# Fitting a nanobody to a Rhodobacterales metallopeptidase family protein

The starting design was a nanobody that rested all three of its CDR loops on a mostly helical patch of its target, a metallopeptidase family protein from Rhodobacterales.

Target sequence: MRHDDAHFERIARETVEAFPPALLKAAREVSLRVAEWPTPEMMADLDIRDPRDLTGLYEGTPLPEKSFSDPAPWPDTVWLFRQPILAEWRERPGQSLDELIAHVTVHEFAHHFGWSDEEIGRIAPWWE

Starting nanobody: QVQLQESGGGLVQAGGSLRLSCAASGTISSNDLMGWYRQAPGKEREFVATILPGVPPDYADSVKGRFTISRDNAKNTVYLQMNSLKPEDTAVYYCAVFLNPFNIDNDEFAYWGQGTQVTVSS

Co-folded model of the target and the binder:
Amino acid sequence: MRHDDAHFERIARETVEAFPPALLKAAREVSLRVAEWPTPEMMADLDIRDPRDLTGLYEGTPLPEKSFSDPAPWPDTVWLFRQPILAEWRERPGQSLDELIAHVTVHEFAHHFGWSDEEIGRIAPWWE
Amino acid sequence: QVQLQESGGGLVQAGGSLRLSCAASGTISSNDLMGWYRQAPGKEREFVATILPGVPPDYADSVKGRFTISRDNAKNTVYLQMNSLKPEDTAVYYCAVFLNPFNIDNDEFAYWGQGTQVTVSS
């Protein structure tokens, strides 16, 4: 109940709404979804063998890569995977679940804005 | 580190135009948030415009329709085209780069130029 889909969605949406104005309008256009686990298709596409290794996923074309003549075929989506996130949280005594949800959310939205995993790592900790 | 150099300020009559430039050097990504801020005498620094690749530019209400921000990623240069200038636009204009666009209040990742004076006479 406390850690259900509604809680994950609430924390993730609060995280997006705290983005600076420059990013907020674009971020609000991204679909935000919570699922229990990544699908087998998502895992195969990413060559992931253990679903616990995938806490979140950005699906879409990053904004810098979008083209006027070749728009993305479907909406941009950020996925949060509840069970993988809970598994990571349980492995880290003293870590706030809400902070972990927020970190995964920012990470996946950074991909929407065109950031690589390496670039994201350069600004961690971005939580202050 | 990032270094920023503004240019293009000066004295102009009301109704006139100016184009500000800001050349950025150092460790800069094309995905970094760049922008313009201004500070009039006796006032706090205020937002003017920001630009991020793939995102529509953001403007303060007071400058919408008159100012246009643009960026040349090949030159790491951001521009501010200022049209229909008014005396209340008089300020020192600062270029900014934010390496962390998700938390622009963190000064560890925020870089500022020295500023360029814009003076709009009646």

From CDR3, Phe102 reached target Phe19, Leu23, Val106, Ala110 and Phe113, while Asn100 and Phe109 leaned on target Ile123. CDR2 lay against target Leu23, Pro64 and Phe113, and CDR1 hydrogen-bonded to target Glu119 and the backbone of Gly114. Numbering runs sequentially along each chain.

Every structure and binding outcome here is a computed prediction, with nothing measured. Each round altered the working design, meaning the best one so far.

## Round 1: V55L, L99V and I104V

Binder Val55 touched target Phe113, Leu99 grazed target Trp115 and Ile123, and Ile104 met target Pro20. With these conservative substitutions, predicted affinity decreased. The variant could not be placed reliably, leaving the cause unclear.

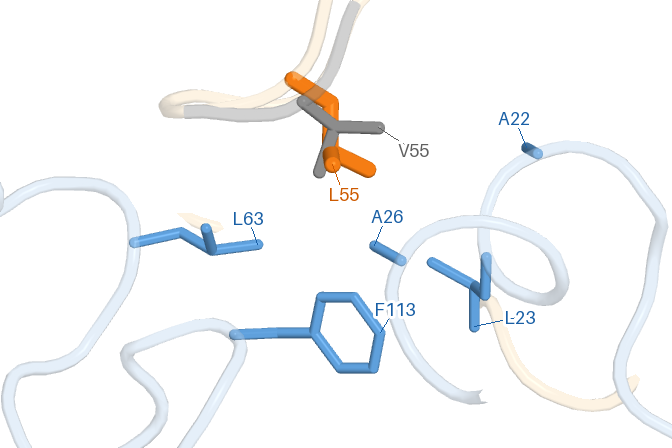
V55L near target Leu23, Leu63 and Phe113, with the old side chain gray, the new one orange and target residues blue. Throughout, dashed lines are the polar contacts of just the one model drawn; the description keeps to bonds found in a majority of the models.

## Round 2: L52Y

In CDR2, Leu52 lay against target Leu23 and Phe113. Tyrosine was predicted to boost binding and joined the working design.

Tyr52 kept both contacts and added a hydrogen bond to target Trp115, which binder Phe102 now touched too. Binder Ser29 lost its hydrogen bond to target Glu119, and Val55 loosened from target Phe113. Tyrosine probably suits this spot because its ring covers nonpolar surface while its hydroxyl can reach a polar partner.

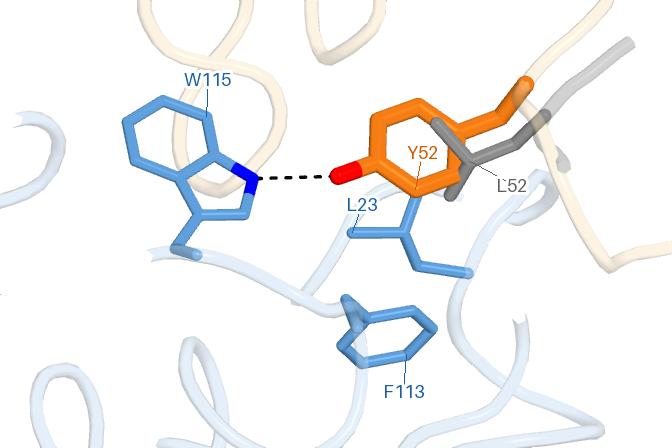
L52Y beside target Leu23, Phe113 and Trp115.

## Round 3: N100L

Asn100 in CDR3 rested on target Ile123. Leucine sharply reduced predicted binding, and no dependable pose emerged. A hydrophobic neighbor did not make a hydrophobic replacement welcome, perhaps because asparagine helps shape the loop.

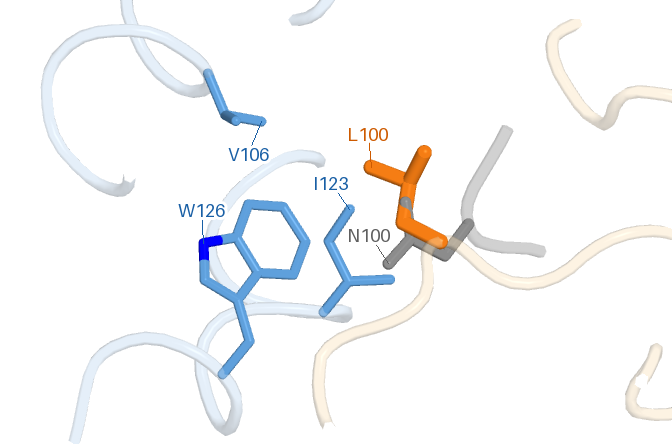
N100L overlaid on the earlier pose, near target Val106, Ile123 and Trp126.

## Round 4: S29Q

Ser29 in CDR1 now only brushed target Glu119 and Arg122. With glutamine, predicted binding was essentially unchanged, so serine stayed. The longer side chain settled against target Glu119, but that contact apparently added little.

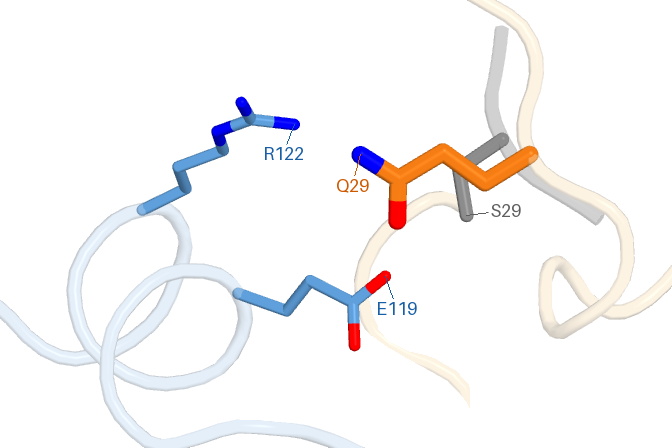
S29Q beside target Glu119 and Arg122.

## Round 5: Y52A, V55L and F102L

Binder Tyr52 and Phe102 shared target Leu23, Phe113 and Trp115, while Val55 skimmed nearby surface. The substitutions were predicted to destabilize the complex severely, and its geometry became uncertain. Removing two aromatic rings plausibly hollowed out the interface, though no single change can be blamed.

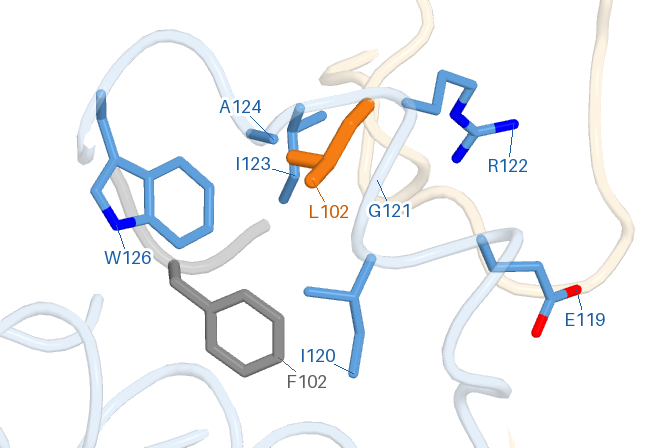
F102L overlaid on the earlier pose, near target Glu119, Ile123 and Trp126.

## Round 6: G54N and F102I

Gly54 in CDR2 lightly touched target Leu63, and binder Phe102 filled the hydrophobic patch around target Phe19. Predicted affinity decreased steeply, with no trustworthy pose. Branched isoleucine may be a poor stand-in for a flat ring, although G54N could also have contributed.

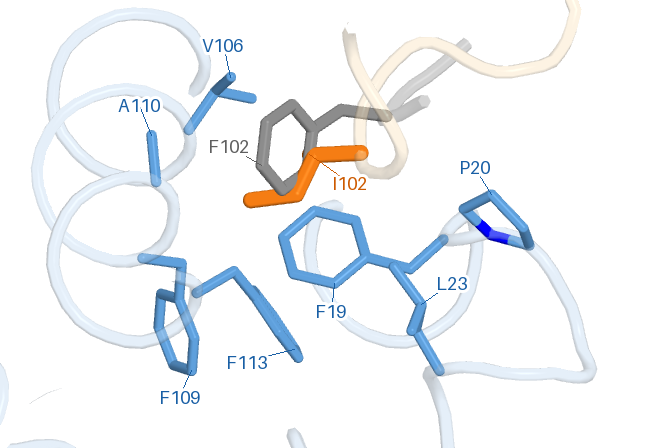
F102I among target Phe19, Leu23, Val106 and Phe113.

## Round 7: N31S, L99F and F102L

Asn31 in CDR1 touched target Trp115 and hydrogen-bonded to Glu119. In CDR3, Leu99 sat loosely by target Ile123, and Phe102 occupied the hydrophobic patch. Together, the substitutions greatly reduced predicted binding. The pose was unresolved, but a ring at 99 apparently could not offset the other changes.

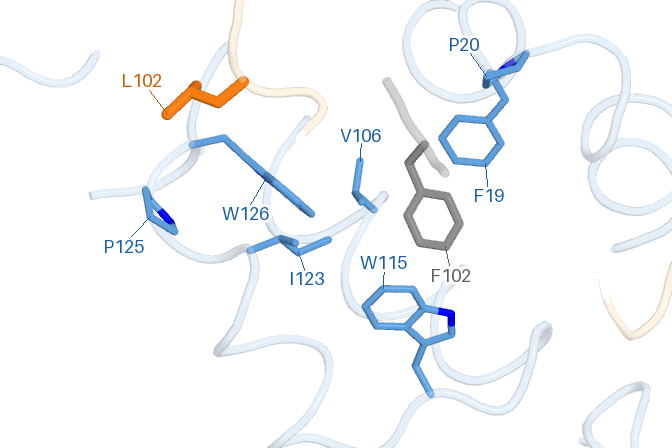
F102L overlaid on the earlier pose, near target Phe19, Val106 and Trp115.

## Round 8: L33M, G54Y and D58W

All three original residues made only glancing contact: Leu33 in CDR1 with target Ala22, and CDR2's Gly54 with target Leu63 and Asp58 with target Pro21 and Ala22. Predicted affinity increased, and the trio was carried forward.

Met33 reached target Leu23, Tyr54 met target Pro64, and Trp58 covered target Pro21 and Ala22, while binder Pro101 lost target Leu23. Aromatic rings often sit well against proline, so fuller nonpolar coverage is a likely explanation. The credit belongs to the group.

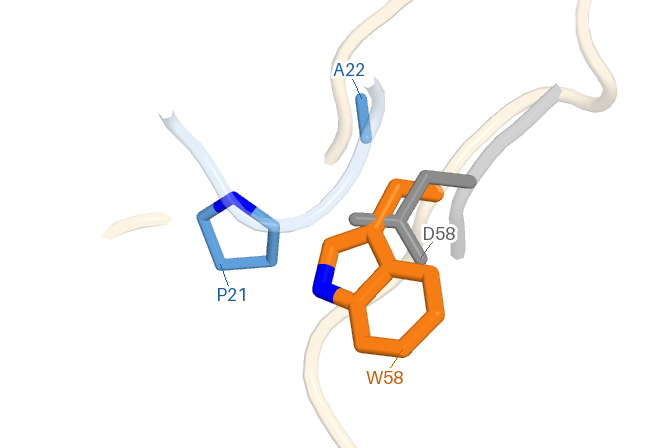
D58W beside target Pro21 and Ala22.

## Round 9: S29W, I104Y and F109G

Binder Ser29 had no consistent partner, but in CDR3, Ile104 touched target Pro20 and Phe109 touched target Ile123. This combination was predicted to diminish binding drastically. Without a credible pose, lost packing at 109 and crowding from the new rings remain only possibilities.

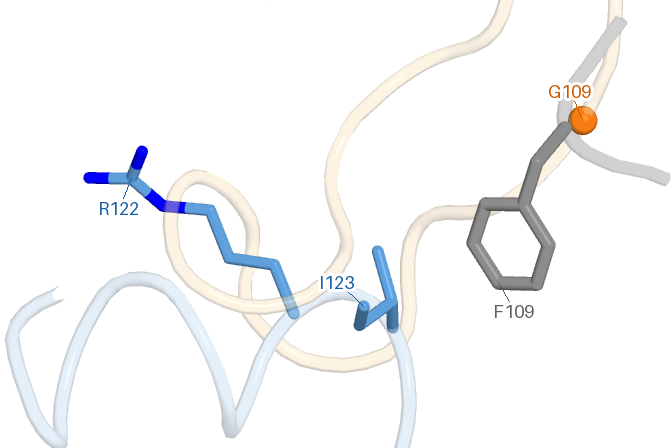
Binder F109G overlaid on the earlier pose, near target Arg122 and Ile123.

## Round 10: L99T and N106D

In CDR3, Leu99 grazed target Trp115 and Ile123, and Asn106 made no lasting target contact. Predicted binding improved, and both substitutions entered the working design. Thr99 and Asp106 were just as peripheral as their predecessors, so the contacts do not explain the gain.

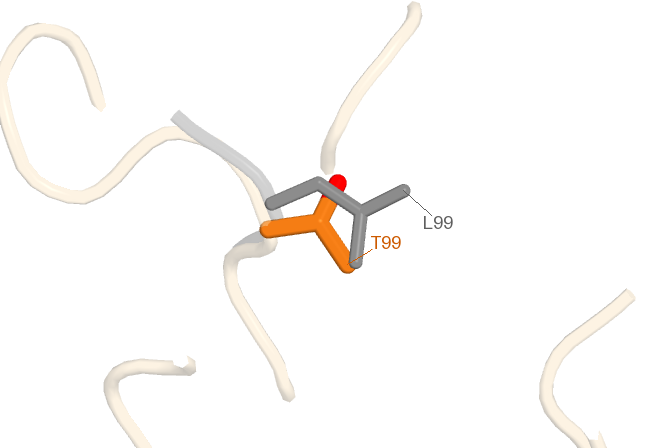
L99T, with no target residue close enough to be drawn.

## Round 11: N100A

Binder Asn100 still lay against target Ile123. Alanine caused a large decrease in predicted affinity and left the placement uncertain. With both leucine and alanine faring badly, the polar amide seems important here, possibly for holding CDR3 in shape.

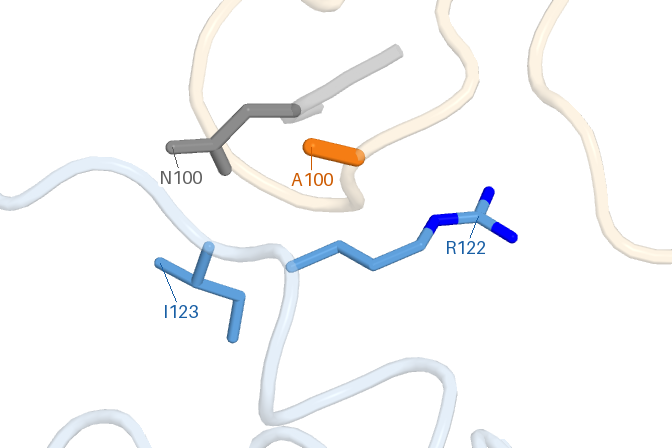
N100A near target Arg122 and Ile123.

## Round 12: Y52L, W58D and T99L

These substitutions restored three starting residues. Binder Tyr52 had engaged target Leu23, Phe113 and Trp115, Trp58 had covered target Pro21 and Ala22, and Thr99 had brushed target Trp115 and Ile123. The reversal was predicted to destabilize the complex.

Leu52 kept only target Leu23, Asp58 kept only target Ala22, and Leu99 remained marginal. Binder Met33 also lost target Leu23, and Phe102 lost a contact it had acquired with target Ile123. Thinner packing and the missing hydrogen bond probably account for the decline.

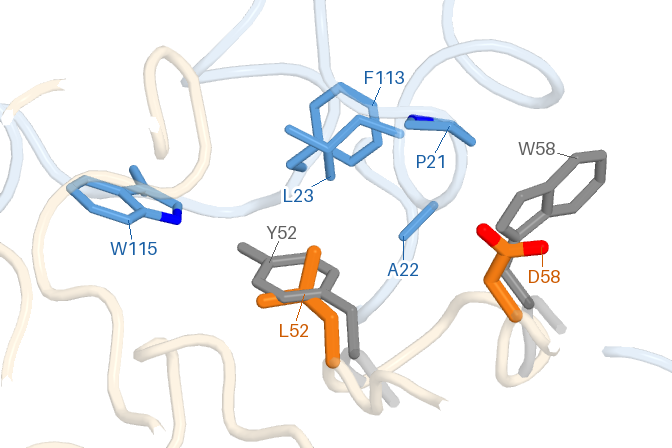
Y52L and W58D with target Pro21, Ala22, Leu23, Phe113 and Trp115.

## Round 13: Y52F and Y54F

Binder Tyr52 hydrogen-bonded to target Trp115, and Tyr54 lay across target Leu63 and Pro64. Removing just their hydroxyls reduced predicted binding dramatically, and no reliable pose remained. Losing the bond to Trp115 is a plausible cause, but the two substitutions were not tested separately.

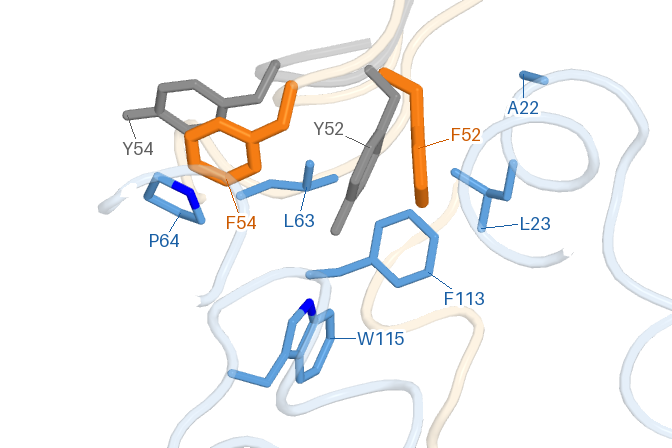
Y52F and Y54F overlaid on the earlier pose, near target Leu63, Pro64, Phe113 and Trp115.

## Round 14: N31H

Binder Asn31 touched target Trp115 and hydrogen-bonded to Glu119. Histidine left predicted affinity about level and was not adopted. It contacted target Gly114, Trp115 and Glu119, hydrogen-bonding to the latter two. Extra polar contacts may gain little when they replace bonds to water.

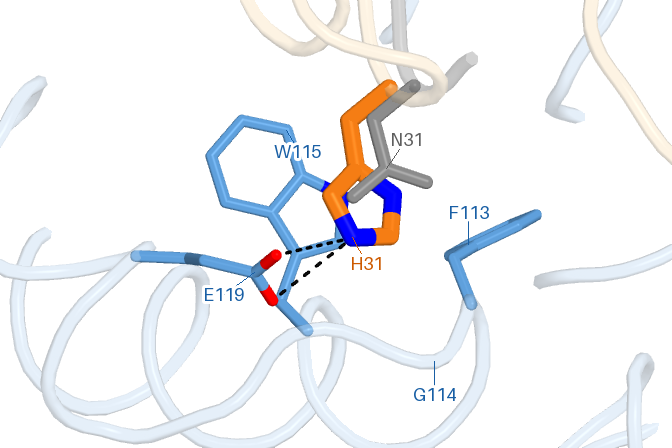
N31H beside target Gly114, Trp115 and Glu119.

## Round 15: P101R

Pro101 in CDR3 sat against target Trp115. Arginine was predicted to diminish binding greatly, and the nanobody had no well-defined placement. The substitution may have relaxed a rigid turn while bringing charge to a nonpolar surface.

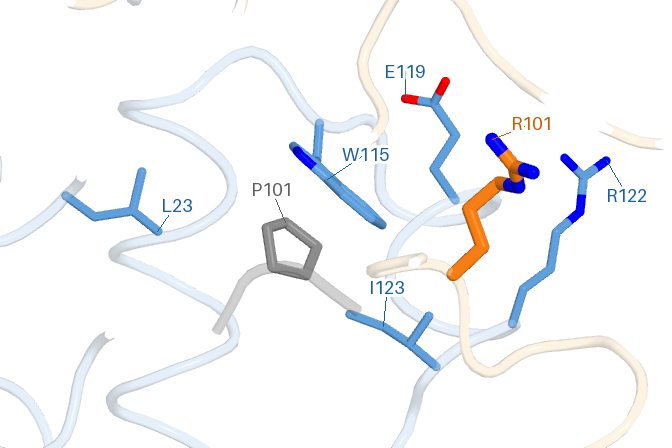
P101R overlaid on the earlier pose, near target Trp115, Glu119 and Arg122.

## Round 16: N31W, Y52V and F102V

Binder Asn31, Tyr52 and Phe102 converged on target Trp115 from all three loops. Replacing them brought a steep decrease in predicted affinity. No convincing pose emerged, but the valines were probably too small to replace the rings, and tryptophan may have crowded position 31.

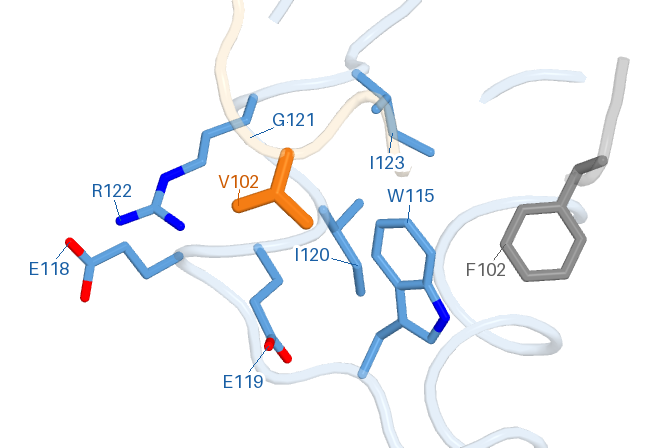
F102V overlaid on the earlier pose, near target Trp115, Glu119 and Ile123.

## What this target wants from a binder

The best design came from round 10 and carried L33M, L52Y, G54Y, D58W, L99T and N106D. Its predicted binding was greatly improved over the start, and its interface was modeled with confidence.

Final nanobody: QVQLQESGGGLVQAGGSLRLSCAASGTISSNDMMGWYRQAPGKEREFVATIYPYVPPWYADSVKGRFTISRDNAKNTVYLQMNSLKPEDTAVYYCAVFTNPFNIDDDEFAYWGQGTQVTVSS

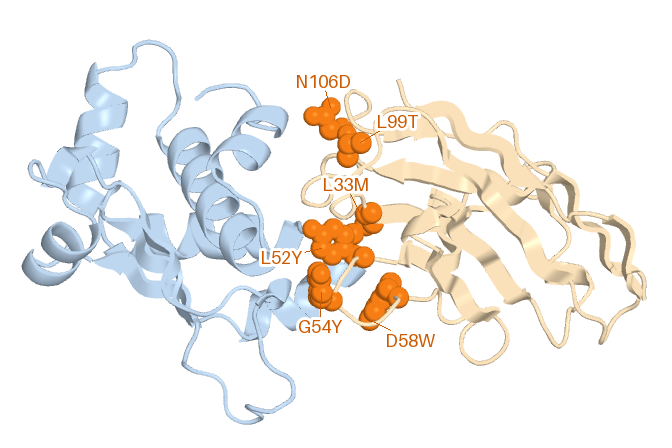
The final complex, with the target pale blue, the binder pale orange and side chains that differ from the start as orange spheres.

The predictions favor an aromatic core: binder Phe102 in the hydrophobic patch around target Phe19, Leu23 and Phe113, and Tyr52 beside it, hydrogen-bonding to target Trp115. Around that core they favor, as a group, the broad nonpolar surfaces of Met33, Tyr54 and Trp58 against the target's prolines and their neighbors. Binder position 31 accepts asparagine or histidine as a partner for target Glu119, while Thr99 and Asp106 were favored together for no visible reason.

In CDR3, the predictions support keeping Asn100 and Pro101 and, less certainly, hydrophobic Ile104 and Phe109. They argue against leucine or alanine at 100, arginine at 101, and stripping the hydroxyls from both Tyr52 and Tyr54. Aliphatic replacements for Tyr52 or Phe102 also look best avoided: although they always came with other substitutions, every such variant had lower predicted affinity.